Replacing residues in a minibinder against an archaeal CheY

The target is the putative chemotaxis protein CheY from Candidatus Nitrosarchaeum limnium.

Target sequence: MGITAIIIEDDYELCEVEKELLELNEIVVLAIGNNGQEAVELYQKFKPDIVLMDVRMPNYDGIYGIENIRKFDPKSKIIMITAESNDDTIQKINELKASALILKPFDAAKLFKTIDGLFSKTEI

Starting minibinder: QEEEEESAEDFVERLEELFEIAEQFAKYYGAPPEEFEEFYREFQRLKERIRRSDDSRTRRAILREFLRLIKEFLREIIEERRRQ

Predicted complex (target, then binder):
């Protein structure tokens, strides 16, 4: 069984591209959510190896999602994705110790290098 | 209510975002320039079809068509590189 993931993104078309890319690289996408509250619910239900989560979403954003997942799973592996590079958002994500932050439009090499880095200790 | 209404230009912007993402992935996998050129032509045709359309159902169908093209394009590029 390969690495499992959930995708948390409110843009349906982007989700479809992200899912296809992950699956072509043998990552199993267990579920897709559209906001930070769904991120928490889906994380609890599926216990994925990683979460790919957009920072900016209506209602419950990615900051809400990481804050609440980390309350019950401090070791969760959460990759945050954002179109925005403003200092306040980046600082908040760093304070929440996201596993990684990737800017849109993201580089596939950086994404998969990041994923490999999160699991590198288990290679040995 | 107006911010959520989908104009032709809103759909064009979505196509442009999706194209940029697909282009980044194709470059990562080393797609030859000829494959980009053909994909780019399809992208431009779909943008023009959106602009000529008067109705959101047609524009959504065009967006779905582009999603299929992206998935097929990425699949072909990745499979080609795995054979090599």
């Amino acid at each position: 069984m390969g690495i499992t993931a959930i995708i948390i993104e409110d843009d349906y078309e982007l989700c479809e591209v992200e899912k296809e890319l992950l699956e072509l690289n043998e990552i199993v996408v267990l579920a897709i959510g559209n906001n930070g509250q769904e991120a928490v619910e889906l994380y609890q239900k599926f216990k994925p190896d990683i979460v790919l989560m957009d920072v900016r979403m209506p209602n419950y954003d990615g900051i809400y999602g990481i804050e609440n997942i980390r309350k019950f799973d401090p070791k969760s592996k959460i990759i945050m994705i954002t179109a925005e590079s403003n200092d306040d958002t980046i600082q908040k994500i760093n304070e929440l110790k996201a596993s990684a932050l990737i800017l849109k439009p993201f580089d596939a090499a950086k994404l998969f290098k990041t994923i490999d880095g999160l699991f590198s200790k288990t290679e040995i | 209510q107006e911010e959520e209404e989908e104009s032709a230009e809103d759909f064009v912007e979505r196509l442009e975002e999706l194209f940029e993402i697909a282009e980044q992935f194709a470059k990562y996998y080393g797609a030859p320039p000829e494959e980009f050129e053909e994909f780019y032509r399809e992208f431009q045709r779909l943008k023009e079809r959106i602009r000529r359309s008067d109705d959101s159902r047609t524009r959504r169908a065009i967006l779905r068509e582009f999603l299929r093209l992206i998935k097929e394009f990425l699949r072909e590029i990745i499979e080609e590189r795995r054979r090599q």

Nothing here has been measured at the bench: the structures and all effects on binding are computed predictions.

1. We begin with Leu67Phe, in helix 3 of the binder, where the leucine rests against the target's Glu13 and Glu16. The variant scores below the starting design, which remains our working design. It cannot be placed reliably on the target, so there are no new contacts to read. A rigid aromatic ring may be too bulky to lie against this stretch of target helix.

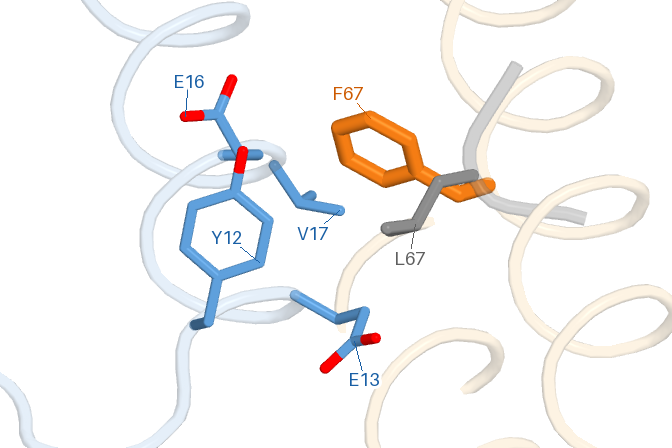
Leu67Phe, with the old side chain in gray, the new one in orange, and target residues Tyr12, Glu13, Glu16 and Val17 in blue. Throughout, dashed lines are the polar contacts of just the one model drawn; the description keeps to bonds found in a majority of the models.

2. Tyr29Phe removes the hydroxyl from a helix 1 tyrosine that hydrogen bonds to the target's Asn25. Predicted binding is about the same, and we keep the tyrosine. The phenylalanine gives up the hydrogen bond but settles against target Leu21 and Asn25, which suggests a roughly even trade of polar contact for packing.

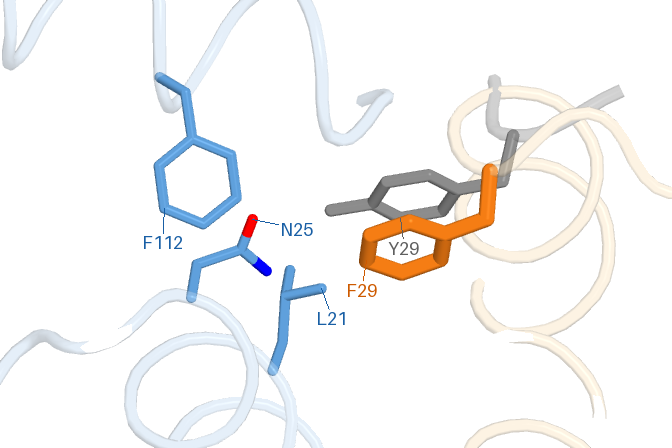
Tyr29Phe beside target Leu21, Asn25 and Phe112.

3. Arg14, also in the binder's helix 1, forms salt bridges with the target's Asp11 and Glu13, and the replacement is Arg14Tyr. This variant is predicted to bind worse and is set aside. Its position on the target becomes uncertain, plausibly because a neutral ring cannot stand in for a positive charge beside these carboxylates.

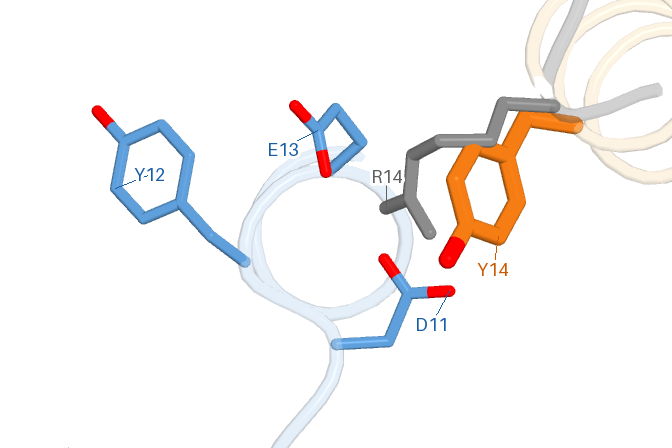
Arg14Tyr with target Asp11, Tyr12 and Glu13.

4. One helical turn along, Leu18Asn changes a binder residue that leans on target Glu13. It scores below the working design, so the leucine stays. No dependable bound arrangement emerges. Asparagine is polar, and it probably pays more to shed its water while offering less nonpolar surface for packing.

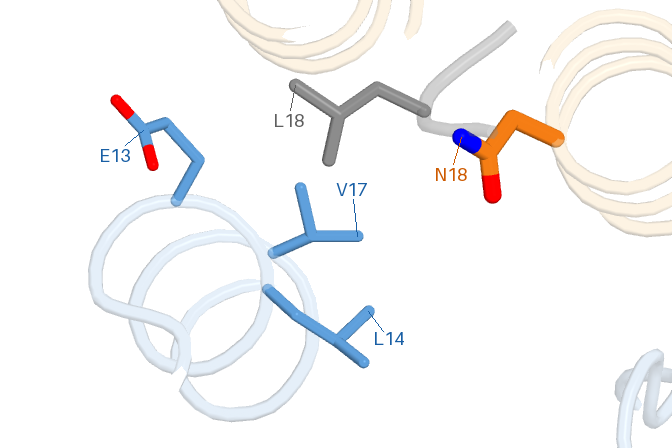
Leu18Asn near target Glu13, Leu14 and Val17.

5. Now take Gln24Ser, in helix 1, where the glutamine only grazes the target's Phe106 and Asp107. The variant is predicted to bind far better and becomes the working design. Ser24 sits against target Asp107 and hydrogen bonds to the backbone of Ala108, where a loop runs into a helix. Elsewhere, binder Ile21, Tyr28 and Leu74 gain contact with target Phe106, Phe112 and Glu20, respectively. Binder Glu17 is no longer close to the like charge of target Asp11, while binder Lys71 loses its packing against target Glu16. The short side chain likely lets the surfaces fit more closely, with its hydroxyl anchored to the target's backbone.

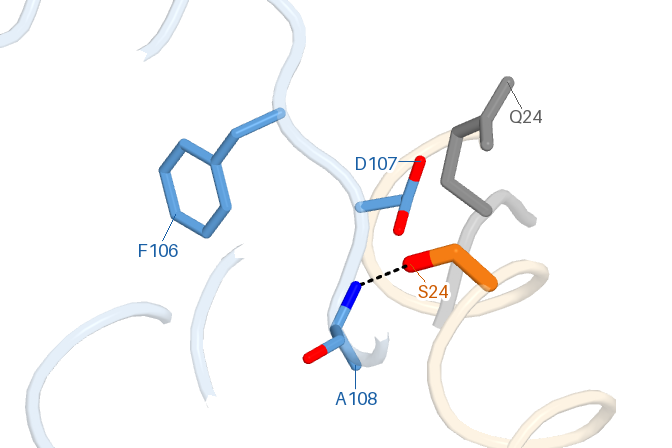
Gln24Ser with target Phe106, Asp107 and Ala108.

6. Glu17Ser shortens a helix 1 residue in light contact with the target's Leu14, Lys104 and Pro105. It scores about level with the working design and is not adopted. The serine merely brushes target Pro105, so neither side chain seems to contribute much here.

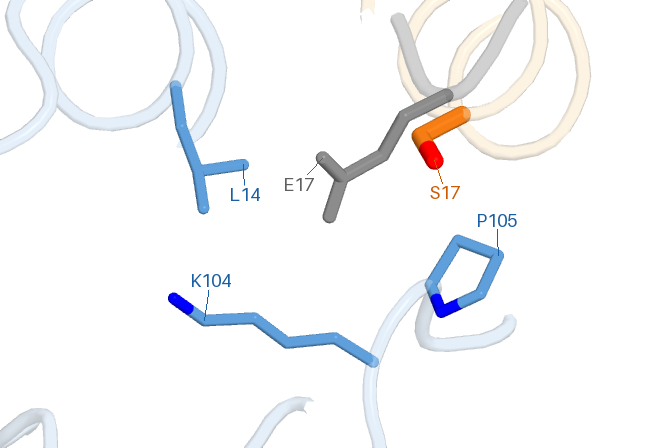
Glu17Ser near target Leu14, Lys104 and Pro105.

7. Ile21Val trims a carbon from the helix 1 side chain that meets target Phe106. Predicted binding is worse, and we retain the isoleucine. Valine still touches Phe106 and adds target Val17, so lost contacts do not explain the result. The smaller side chain may fill the space less well, and binder Glu17 is again near target Asp11.

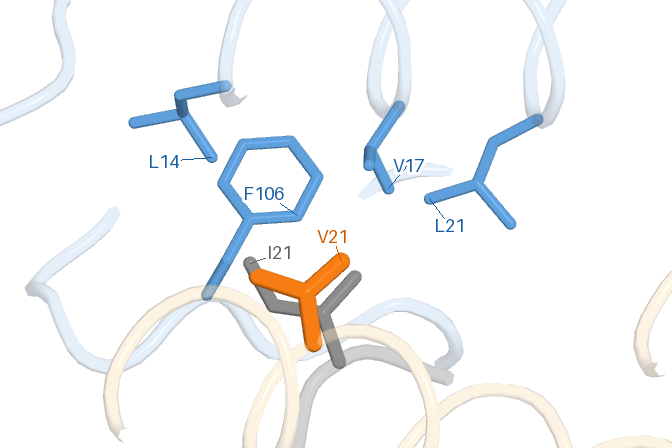
Ile21Val among target Leu14, Val17, Leu21 and Phe106.

8. Tyr28, in the binder's helix 1, lies against target Ala109 and Phe112. With Tyr28Arg, predicted binding hardly changes, and the working design stands. Arginine keeps the Ala109 contact and loses Phe112. Binder Arg75 takes over from Leu74 in packing against target Glu20, and binder Glu17 approaches target Asp11. The contact with Phe112 appears dispensable, perhaps because arginine's hydrocarbon stem supplies enough packing.

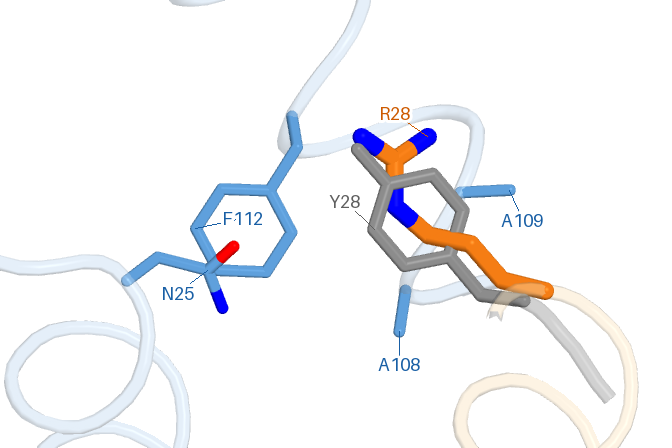
Tyr28Arg with target Asn25, Ala108, Ala109 and Phe112.

9. Over in helix 3, Arg64His replaces an arginine that scarcely reaches target Glu13. The variant scores about the same and is not kept. Histidine both packs against Glu13 and hydrogen bonds to it. That bond may do little more than replace those the partners would make with water.

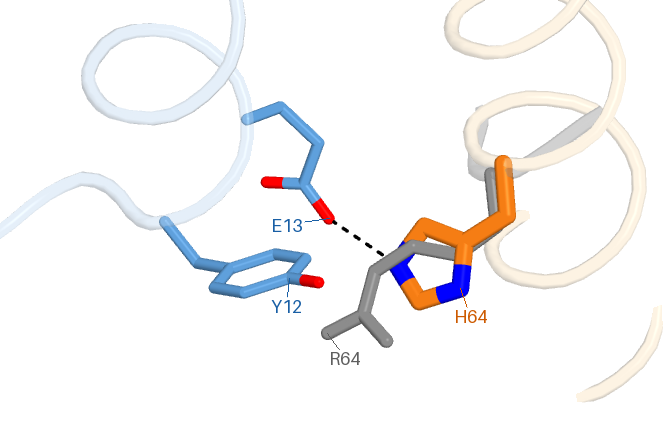
Arg64His beside target Tyr12 and Glu13.

10. Arg14Lys swaps one positive residue for another where helix 1 makes salt bridges to target Asp11 and Glu13. It scores above the working design and is carried forward along with Ser24. Lysine loses the bridge to Glu13 but keeps the one to Asp11 and now packs against that residue too. The gain comes even though binder Glu17 is back near Asp11. Perhaps the compact charged tip of lysine fits this acidic loop residue better than arginine's broad one.

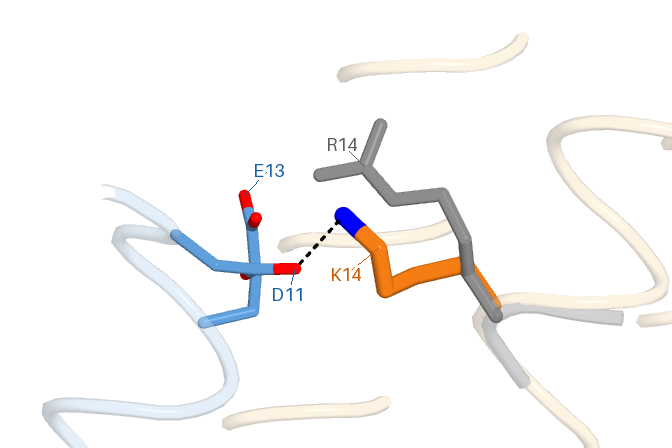
Arg14Lys with target Asp11 and Glu13.

11. Lys14Glu reverses the charge of that lysine, which is paired with target Asp11. The variant is predicted to bind worse, so Lys14 stays. The glutamate lies close to target Asp11 and Glu13, and repulsion is the likely cause. Binder Leu74 also loses touch with target Glu20 and Leu21. New contacts from binder Arg64 to target Tyr12 and Glu13, including a salt bridge, evidently do not compensate.

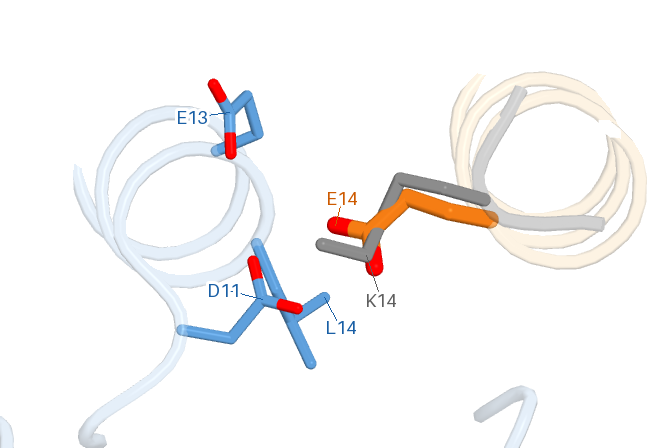
Lys14Glu near target Asp11, Glu13 and Leu14.

12. Leu67Lys puts a positive charge where the helix 3 leucine meets target Glu13 and Glu16. It scores far below the working design and is dropped. No trustworthy placement on the target is found. Together with the phenylalanine result, this suggests that the site needs a nonpolar side chain of moderate size against the glutamates' carbon stems. Acidic neighbors do not always call for a basic partner.

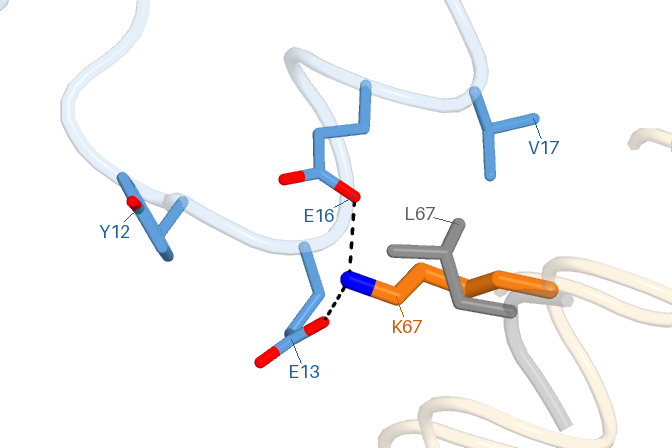
Leu67Lys with target Tyr12, Glu13, Glu16 and Val17.

13. Tyr28Ile exchanges the helix 1 ring on target Ala109 and Phe112 for a branched aliphatic group. Predicted binding is essentially unchanged, and the tyrosine remains. Isoleucine covers target Ala108 and Ala109. Binder Ile21 picks up target Val17 and binder Arg64 reaches target Tyr12 and Glu13, but binder Leu74 comes away from target Glu20 and Leu21. These gains and losses may cancel.

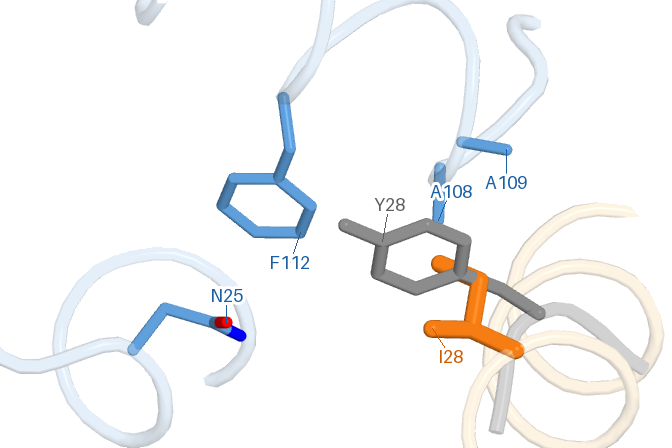
Tyr28Ile beside target Asn25, Ala108, Ala109 and Phe112.

14. Tyr28Arg comes up again, now with Lys14 in the binder, and the tyrosine still touching target Ala109 and Phe112. The variant scores on a par with the working design, which we keep. As before, arginine holds only Ala109, and binder Arg75 gains packing against target Glu20. Binder Lys14 loses its packing against target Asp11. Position 28 seems to tolerate a positive charge in either background.

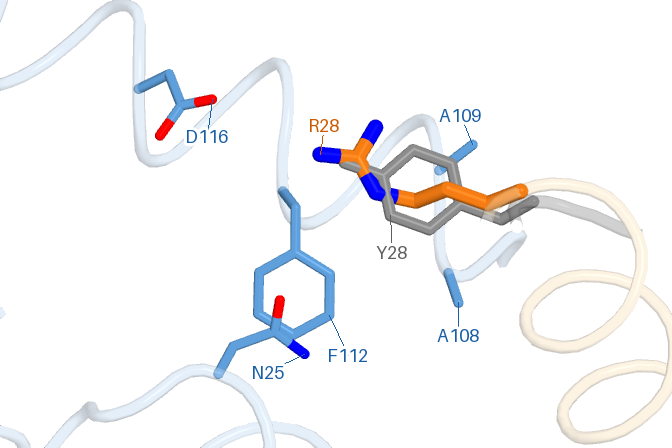
Tyr28Arg with target Asn25, Ala108, Ala109, Phe112 and Asp116.

15. Leu74Pro alters a helix 3 residue nestled against target Glu20 and Leu21. This variant is predicted to bind far worse and is discarded. Proline touches target Leu24 instead, and binder Phe25 loses contact with target Ala108. Lacking a backbone amide hydrogen, proline probably distorts the helix as well as removing the leucine's packing.

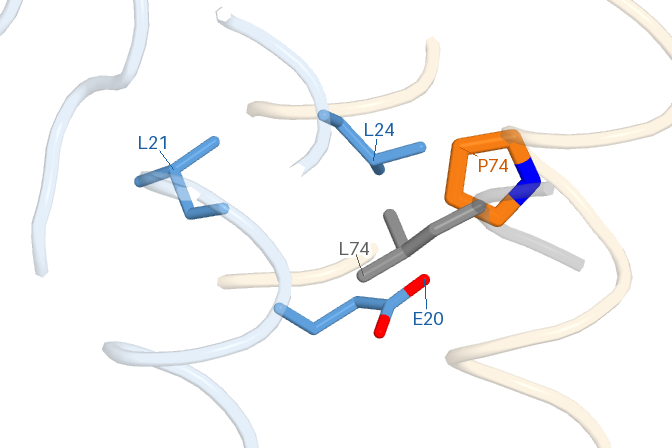
Leu74Pro near target Glu20, Leu21 and Leu24.

16. Ser53Thr adds a methyl group to a binder loop residue with no consistent contact with the target. It scores much the same, and we leave the serine in place. Threonine makes no lasting contact either, presumably because this position lies away from the interface.

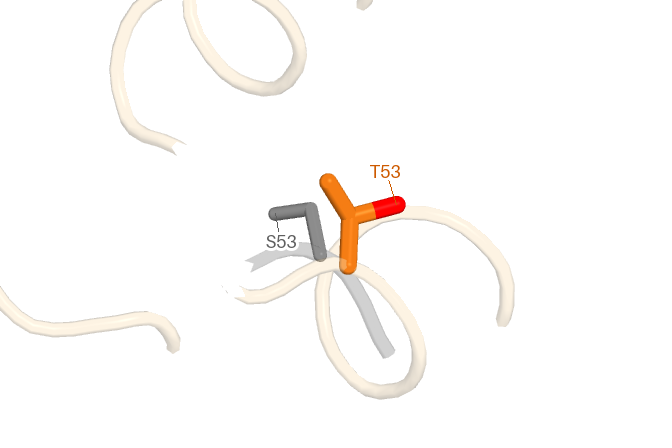
Ser53Thr, with no target residue near enough to be drawn.

17. In helix 3, binder Lys71 forms a salt bridge with target Glu16 and lies along Glu20. The replacement Lys71Leu leaves predicted binding about where it was and is not taken up. Leucine preserves the Glu20 contact without the bridge, while binder Arg64 meets target Tyr12 and pairs with Glu13. Either the original bridge is worth little or these new contacts offset its loss.

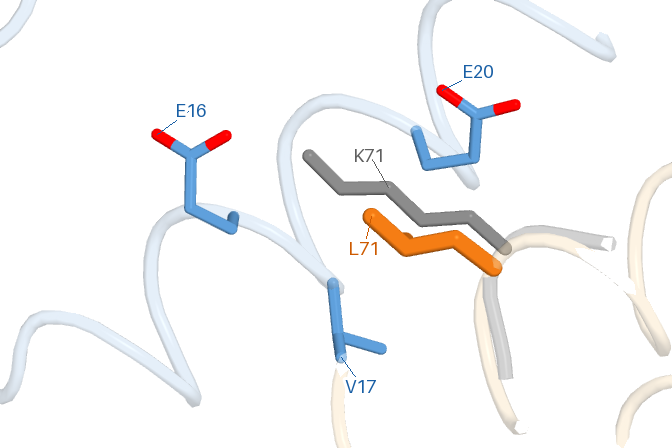
Lys71Leu with target Glu16, Val17 and Glu20.

18. Tyr28Leu replaces the helix 1 tyrosine that rests on target Ala109 and Phe112. The variant scores above the working design and takes its place. Leucine lies over target Ala108 and Ala109, and binder Arg75 gains packing against target Glu20. Contacts alone do not explain this, since isoleucine reaches the same alanines and the arginine variants share the Arg75 contact, all without benefit. Leucine may simply combine a good nonpolar fit with a stronger preference for helix than isoleucine or tyrosine has.

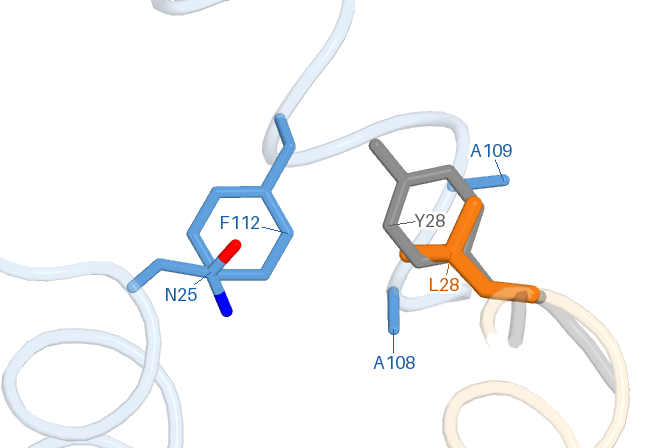
Tyr28Leu beside target Asn25, Ala108, Ala109 and Phe112.

The best design overall carries Arg14Lys, Gln24Ser and Tyr28Leu. It is predicted to bind far better than the starting design, and its interface is modelled with confidence.

Final minibinder: QEEEEESAEDFVEKLEELFEIAESFAKLYGAPPEEFEEFYREFQRLKERIRRSDDSRTRRAILREFLRLIKEFLREIIEERRRQ

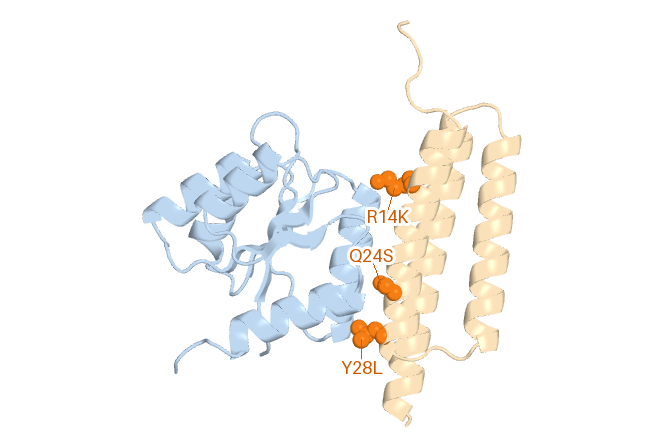
The whole final complex, with the target in pale blue, the binder in pale orange, and side chains that differ from the start as orange spheres.

So what does this target want? The predictions favor a binder that presents helices 1 and 3, with a small hydrogen bonding residue at position 24. Serine there reaches the backbone of target Ala108 and brings the largest predicted gain. At binder position 14 they favor a positive charge facing target Asp11, with lysine ahead of arginine. Position 28 accepts several side chains, but leucine over target Ala108 and Ala109 does best among those tried.

They also favor keeping the binder's aliphatic contacts: Leu18 on target Glu13 and Leu14, Ile21 on target Phe106, Leu67 on target Glu13 and Glu16, and Leu74 on target Glu20 and Leu21. The replacements tried at binder positions 17, 29, 53, 64 and 71 make little difference. The choices to avoid, by these predictions, are tyrosine or glutamate at 14, polar asparagine at 18, the smaller valine at 21, a bulky ring or a lysine at 67, and proline at 74.